# Redesigning a minibinder for a bacteriocin-protection protein

The target is a bacterial bacteriocin-protection protein.

Target sequence: MERHESDGYPIIPFASAEAFEDWLEKNHAHEPGLWLKFAKKGRGIPTITFEEALESSSCYGWVDSKMYRYDDDYYILRYQPRKKTSKWSPRNSDLAQRLIDEGRMRPAGQAQVDQAKADGRWSGTKG

Starting binder sequence: MTKLEILKALRDNPEFTDDTLSELRHLVIEILGASDEEIDKQNEISTDAFIFRAIRRLIKALEAQ

Predicted complex (target, then binder):
């Protein structure tokens, strides 16, 4: 398994959001992070898109934290659990609320939303 | 919120948290692209001046299209 030199986290391409969510379900509670590989535009390589990865990671309380070049075909973003002290932006608060309304939010993501609301770190604009 | 509304809100009332930096990364990829050159620009040591410059570039790109 390929690992990034900076932190030893695995570097993984997923063909779909479903594949990434399956990995998160198994690993989100015990892994400190991973680097997702994304295909560059026009390469014809099927990977999860960064929009899909935002939604999938949010279901499990994970967020991106860094972006690096990788090679001619890919770039990578690091995903890891949201920090307990992090302030929620309006965009991410609205996204989380939508995921909750759709029944997609997982327990780990829900727990972070609940804690953010309790701690005054939430910025949701709905109701 | 639209992409342009998000960027203008950050320009006018900046709060560069982990969440808002993630939002900027995503907008750079979507609007400016994920070339190695562009990714390298985003990995420079961040200052408020650099972040504002990125926001202005994104606004200009959206308004030109």
């Amino acid at each position: 398994m390929e690992r990034h030199e900076s932190d030893g986290y695995p570097i993984i391409p997923f063909a779909s959001a479903e594949a990434f969510e399956d990995w998160l379900e198994k690993n989100h509670a015990h892994e400190p992070g991973l680097w997702l590989k994304f295909a560059k535009k026009g390469r014809g390589i099927p990977t999860i898109t960064f929009e899909e990865a935002l939604e999938s990671s949010s279901c499990y309380g994970w967020v991106d934290s860094k972006m690096y070049r990788y090679d001619d075909d890919y770039y990578i973003l690091r995903y890891q659990p949201r920090k307990k002290t992090s302030k929620w932006s309006p965009r991410n608060s609205d996204l989380a609320q939508r995921l909750i309304d759709e029944g997609r939010m997982r327990p780990a993501g829900q727990a972070q939303v609940d804690q953010a609301k309790a701690d005054g770190r939430w910025s949701g604009t709905k109701g | 919120m639209t992409k342009l509304e998000i960027l203008k809100a950050l320009r006018d009332n900046p709060e560069f948290t982990d969440d808002t930096l993630s939002e900027l990364r995503h907008l750079v990829i979507e609007i400016l692209g994920a070339s190695d050159e562009e990714i390298d620009k985003q990995n420079e040591i961040s200052t408020d001046a650099f972040i504002f410059r990125a926001i202005r570039r994104l606004i200009k790109a959206l308004e030109a299209q």

All structures and binding effects described here come from computation rather than measurement.

## Trial 1: K8E

What happens when K8E reverses a charge in the binder's first helix, where K8 has no lasting contact with the target? The predicted effect is neutral. E8 makes no steady contact either, and the starting design remains the parent sequence.

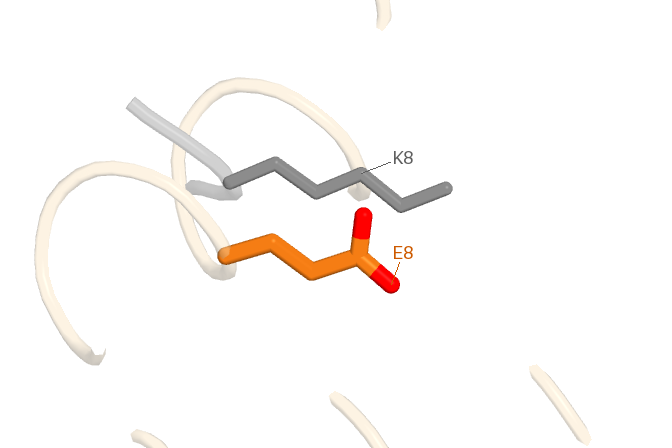
K8E, with the old side chain in gray and the new in orange; target residues, blue in other close-ups, are too distant to draw. Only one of the repeated predictions is pictured each time, with dashes for its possible hydrogen bonds; some don't hold up in repeat predictions, and the text doesn't count them.

## Trial 2: I6Q, E30W and D36E

Binder I6 grazes target R91, binder E30 sits near the like-charged target E51, and binder D36 forms salt bridges with target K40 and R69. How do I6Q, E30W and D36E fare together?

They are predicted to destabilize the complex severely and are dropped. The binder can no longer be placed reliably, and this trial cannot single out a cause.

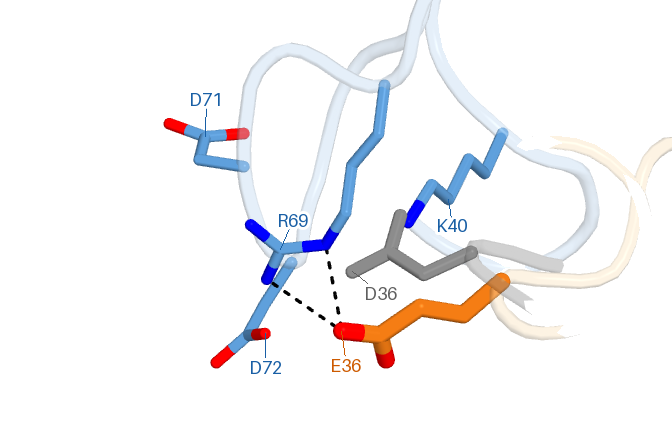
D36E beside target K40, R69, D71 and D72.

## Trial 3: H26Q

In the binder's second helix, H26 rests against target F50 and L54 and hydrogen-bonds to target D64. What does H26Q do?

The modelled interaction gets much weaker, with no dependable binding position, so H26 stays. Glutamine can still form hydrogen bonds, which suggests that this partly hydrophobic patch needs the flat ring.

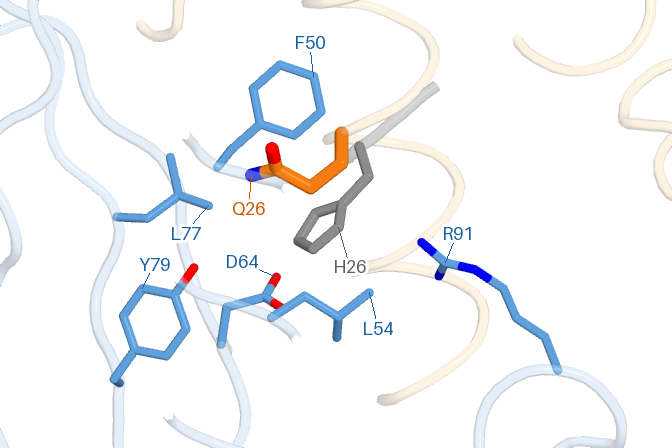
H26Q laid onto the parent sequence's pose, near target F50, L54 and D64.

## Trial 4: E15D

Binder loop residue E15 leans on target K87 and forms a salt bridge with it. Does shortening it through E15D matter?

Predicted binding is about the same. D15 keeps the bridge without the packing, and binder E23 gains a bridge to target R91. Either acid seems adequate, and the parent sequence keeps E15.

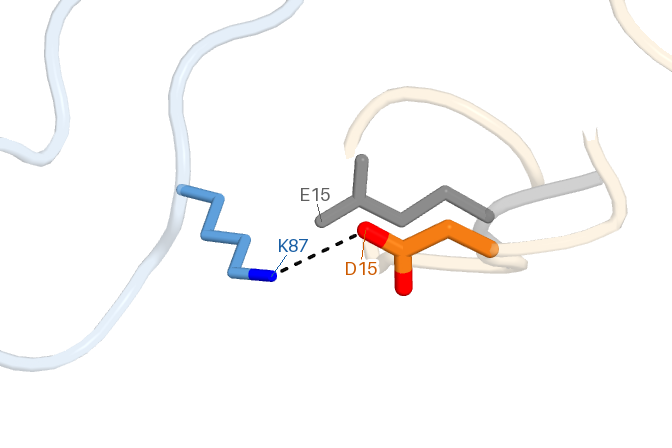
E15D next to target K87.

## Trial 5: R25F, H26Y and E30Y

Binder R25 pairs with target D64 and lies along target S65, K66 and M67. Binder H26 touches target F50, L54 and D64, while binder E30 neighbors target E51. What comes of combining R25F, H26Y and E30Y?

The predicted effect is strongly negative, and the set is discarded. No trustworthy pose emerges. Losing the arginine's charge or crowding the helix face with rings could be responsible, but the changes cannot be judged separately here.

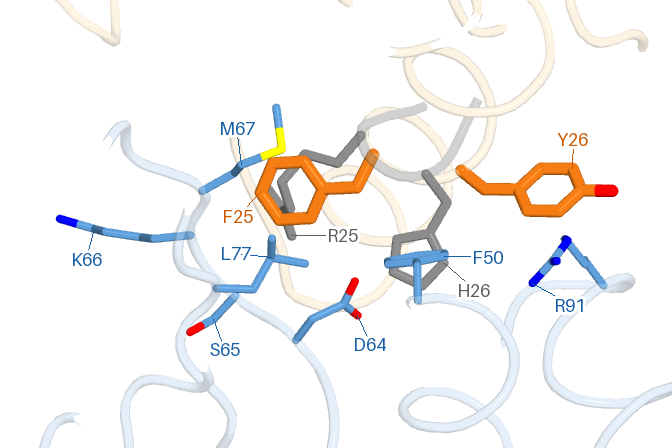
R25F and H26Y among target residues including F50, D64 and M67.

## Trial 6: E23D

Binder E23, in the second helix, hydrogen-bonds to target S89 and lies against target R91. How does the shorter acid of E23D compare?

It is predicted to stabilize the complex and joins the parent sequence. D23 keeps those contacts and adds a salt bridge to target R91, which now also pairs with binder E30. The shorter side chain probably positions its charge better for that arginine.

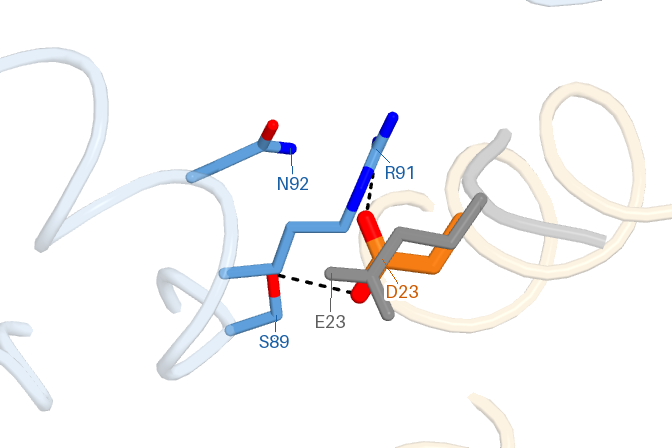
E23D with target S89, R91 and N92.

## Trial 7: K8E

With D23 in place, binder K8 still has no steady target partner. What does K8E do in this setting?

The modelled interaction holds about level, and K8 stays. E8 also fails to engage the target, so the charge here appears unimportant for binding.

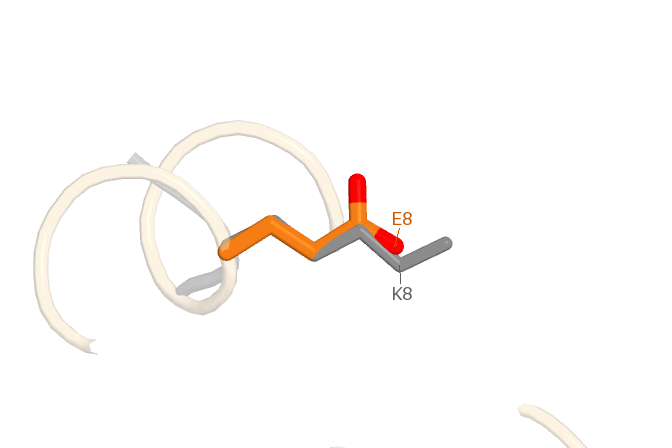
K8E, with no target residue near enough to draw.

## Trial 8: A9E

Next along the binder's first helix, A9 likewise lacks a stable target contact. Does adding a charge through A9E make a difference?

It is expected neither to help nor to hurt, and is not kept. E9 stays off the interface, and a new contact between binder M1 and target P90 brings no evident benefit.

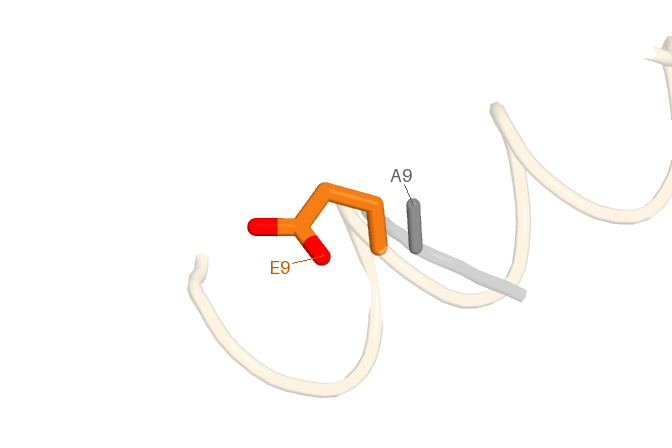
A9E, with no target residue in drawing range.

## Trial 9: I39M

In the binder's third helix, I39 nestles against M67, Y68, R69 and Y75 on the target's strands. What follows from the hydrophobic swap I39M?

The predicted effect is negative, so I39 remains. M39 reaches the same residues, but binder Q42 loses its contact with target M67. Branched isoleucine may fit this surface more snugly than the longer, more flexible methionine.

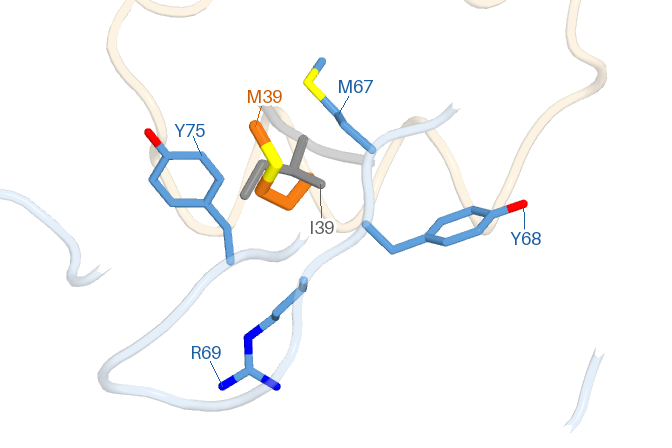
I39M against target M67, Y68, R69 and Y75.

## Trial 10: I55A

Binder I55 sits in the fourth helix, without a steady target contact. What does trimming it through I55A do?

The modelled interaction gets stronger, and I55A enters the parent sequence. A55 remains off the interface. Elsewhere, binder M1 now touches target P90 and D94, hydrogen-bonding to the latter through its own backbone. Binder H26 loses its hydrogen bond to target D64, and binder E30 its bridge to target R91. The helices may settle differently, but the contacts do not clearly explain the gain.

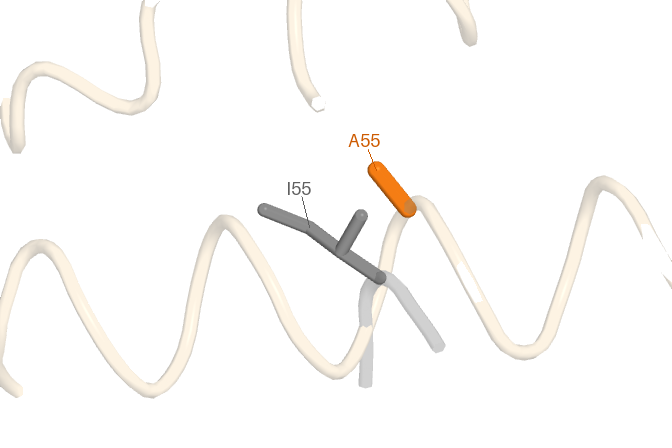
I55A, too far from the target for any target residue to appear.

## Trial 11: D19S, D23A and Q42N

Binder D19 forms a salt bridge with target R82, touches target W88 and hydrogen-bonds to target S89 and N92. Binder D23 engages target S89 and R91, and binder Q42 meets target M67. How does the complex respond to D19S, D23A and Q42N?

The combination is expected to hurt badly and is rejected. The binder's placement becomes uncertain. Removing acids that face target arginines is a plausible cause, although Q42N may contribute.

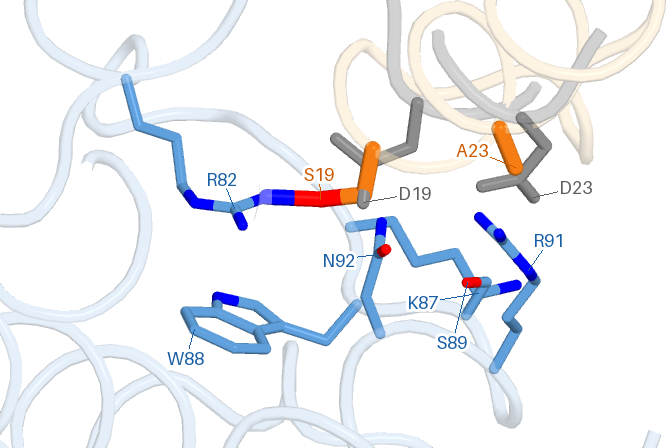
D19S and D23A near target R82, W88, S89, R91 and N92.

## Trial 12: L10M

Does L10M matter, given that L10 in the binder's first helix makes no persistent target contact?

Predicted binding scarcely moves, and L10 stays. M10 finds no target partner either. Binder E30 regains its bridge to target R91 while binder M1 releases target P90 and D94, shifts that may cancel or simply matter little.

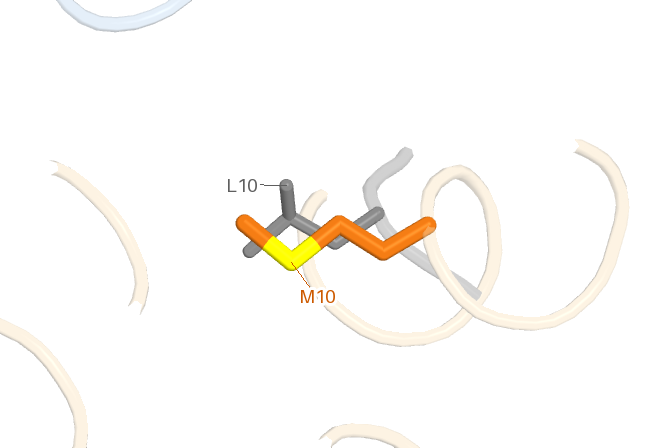
L10M, with no target residue close enough to show.

## Trial 13: I39M

Binder I39 still lies against target M67, Y68, R69 and Y75. How does I39M fare now that the parent sequence carries A55?

It is predicted to destabilize the complex greatly and is dropped. M39 keeps the same neighbors, but this time binder D40 loses its salt bridge to target R69. In both settings a nearby contact disappears, suggesting that methionine disturbs how the third helix sits.

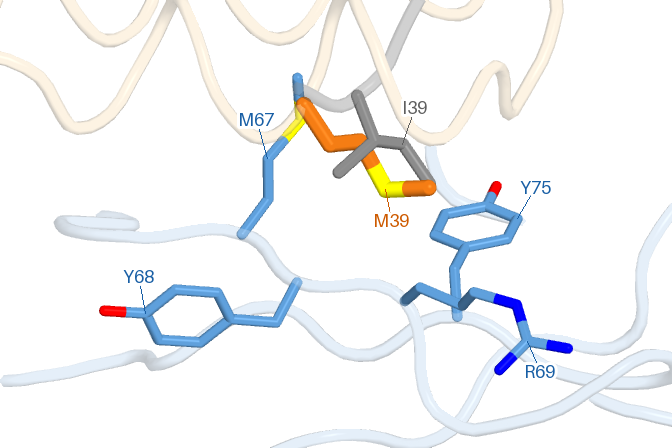
I39M surrounded by target M67, Y68, R69 and Y75.

## Trial 14: R25S

Binder R25 runs along target S65, K66 and M67, forming a salt bridge with target D64 and a hydrogen bond to its backbone. What is the effect of R25S?

The modelled interaction gets weaker, so R25 is retained. S25 touches only target F50, and binder L21 now meets target S65. Serine presumably lacks the reach and charge to hold this strand.

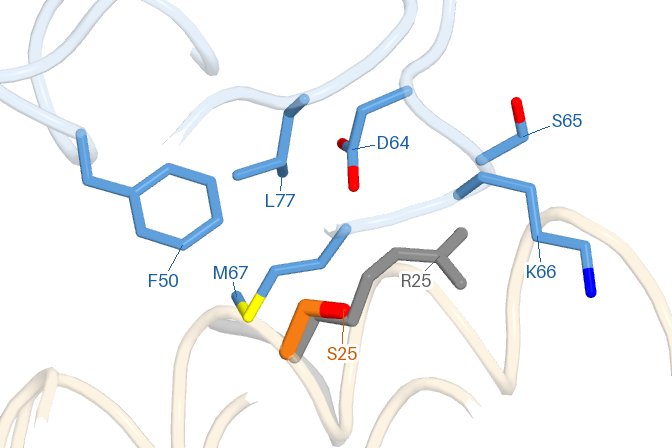
R25S near target F50, D64, S65, K66 and M67.

## Trial 15: E30W

Binder E30, in the second helix, lies close to another acid, target E51. What happens when E30W replaces its charge with a large ring?

The predicted effect is sharply negative, and E30 stays. With no reliable pose, there are no new contacts to interpret. Tryptophan may be too bulky here, outweighing any relief from charge repulsion.

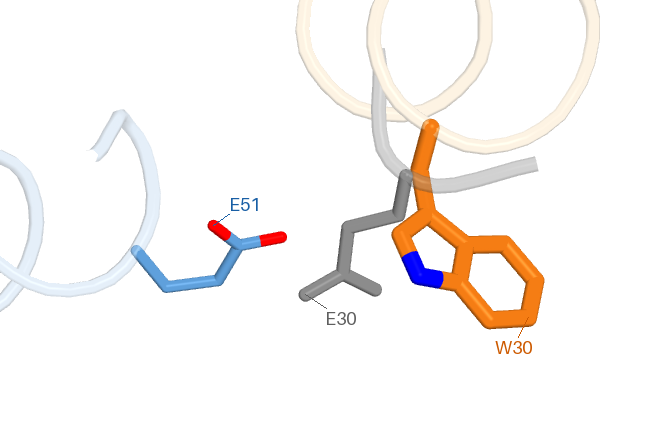
E30W beside target E51.

## Trial 16: M1T, E15Q and D36M

Binder M1 touches target P90 and D94, binder E15 pairs with target K87, and binder D36 bridges to target K40 and R69. What do M1T, E15Q and D36M do together?

They are expected to hurt a great deal, and none is kept. The binder finds no convincing position. Neutralizing acids that face positive target residues is a likely reason, though no single change is isolated.

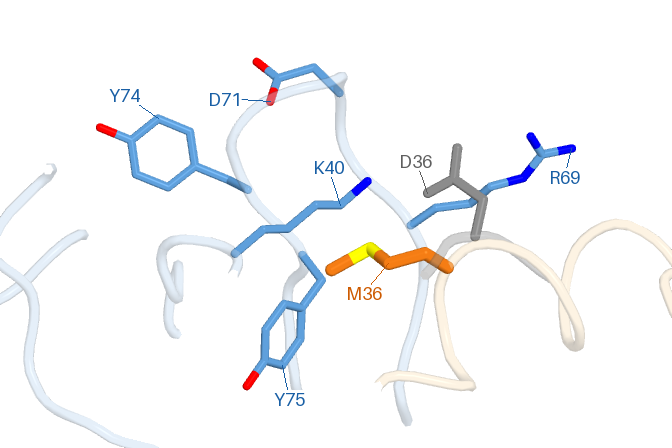
D36M laid onto the parent sequence's pose, near target K40, R69 and Y75.

## Trial 17: I6A

From the binder's first helix, I6 rests against target R91. How does the smaller side chain of I6A compare?

The predicted effect is roughly neutral, leaving the parent sequence as it is. A6 still touches target R91, which gains contact with binder M1 and trades its salt bridge from binder D23 to binder E30. Binder D19 also reaches target K87. Bulk at position 6 seems dispensable.

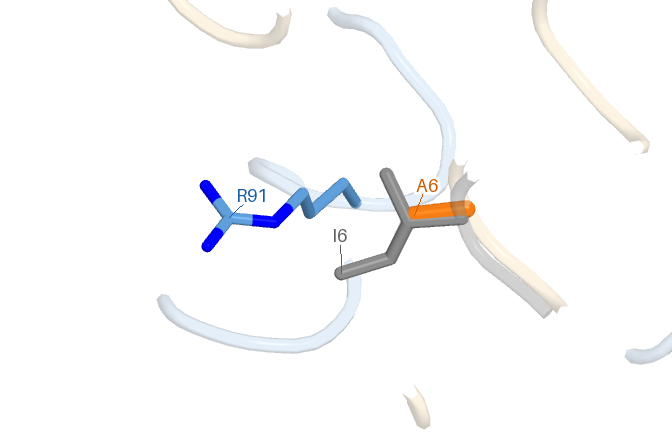
I6A next to target R91.

## Trial 18: I6A, H26Y and F50D

Binder I6 contacts target R91, and binder H26 lies against target F50 and L54. The binder's own F50, in its fourth helix, has no steady target contact. What results from I6A, H26Y and F50D?

Together they are predicted to stabilize the complex, and all are kept. Y26 retains target F50 and L54 and extends to target E51 and R91. A6 still touches target R91, and D50 stays off the interface. As with I6A alone, binder M1 reaches target R91 and binder D19 reaches target K87.

Tyrosine's broader ring may improve packing, but its contribution cannot be separated from those of its companions. Its presence here suggests that trial 5 suffered from the other changes or from their combination with it.

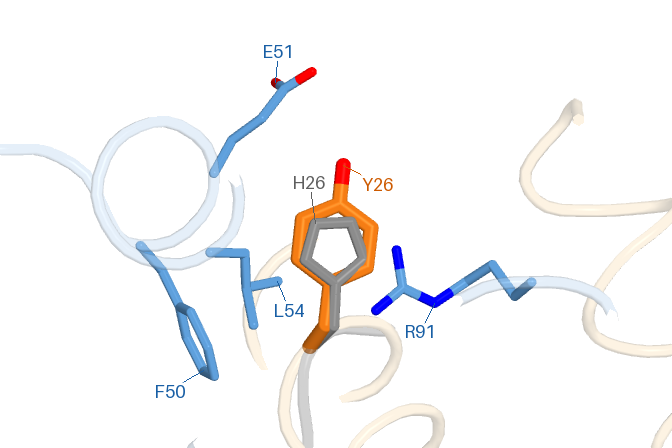
H26Y with target F50, E51, L54 and R91.

## The design with I6A, E23D, H26Y, F50D and I55A

The best design comes from trial 18, and its modelled interaction is much stronger than that of the starting binder.

Final sequence: MTKLEALKALRDNPEFTDDTLSDLRYLVIEILGASDEEIDKQNEISTDADIFRAARRLIKALEAQ

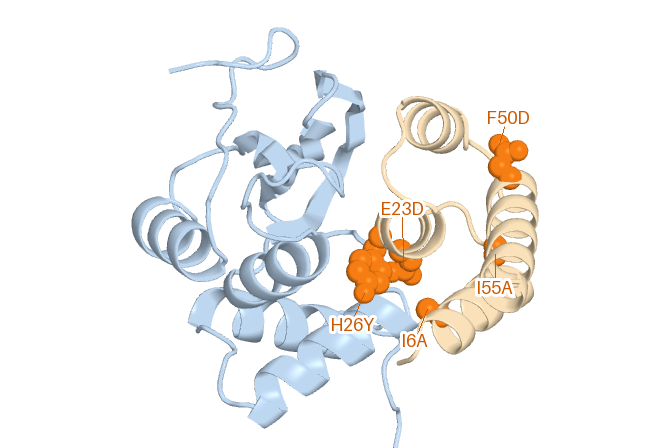
The whole final complex, with the target in pale blue, the binder in pale orange and side chains that differ from the start as orange spheres.

## What this target wants from a binder

The predictions favor an interface carried by the binder's second and third helices, with acids facing the target's lysines and arginines. Binder D18, D19 and D23 pair with target K83, R82 and R91, respectively. Binder D36 and D40 meet target R69, with D36 also reaching target K40. Aspartate is preferred to glutamate at binder position 23, while either serves at loop position 15.

Between these charged regions, the predictions favor arginine at binder position 25 for target D64 and its strand, and a ring, histidine or tyrosine, at position 26 against target F50 and L54. Isoleucine suits binder position 39, against target M67, Y68, R69 and Y75. Binder I29 covers neighboring hydrophobic surface, though no trial tests it.

On the binder, the predictions argue against serine at 25, glutamine at 26, tryptophan at 30, methionine at 39 and combinations that strip away salt-bridging acids. Changes at positions 8 to 10 make little computed difference, but I55A shows that a residue away from the interface can still improve predicted binding.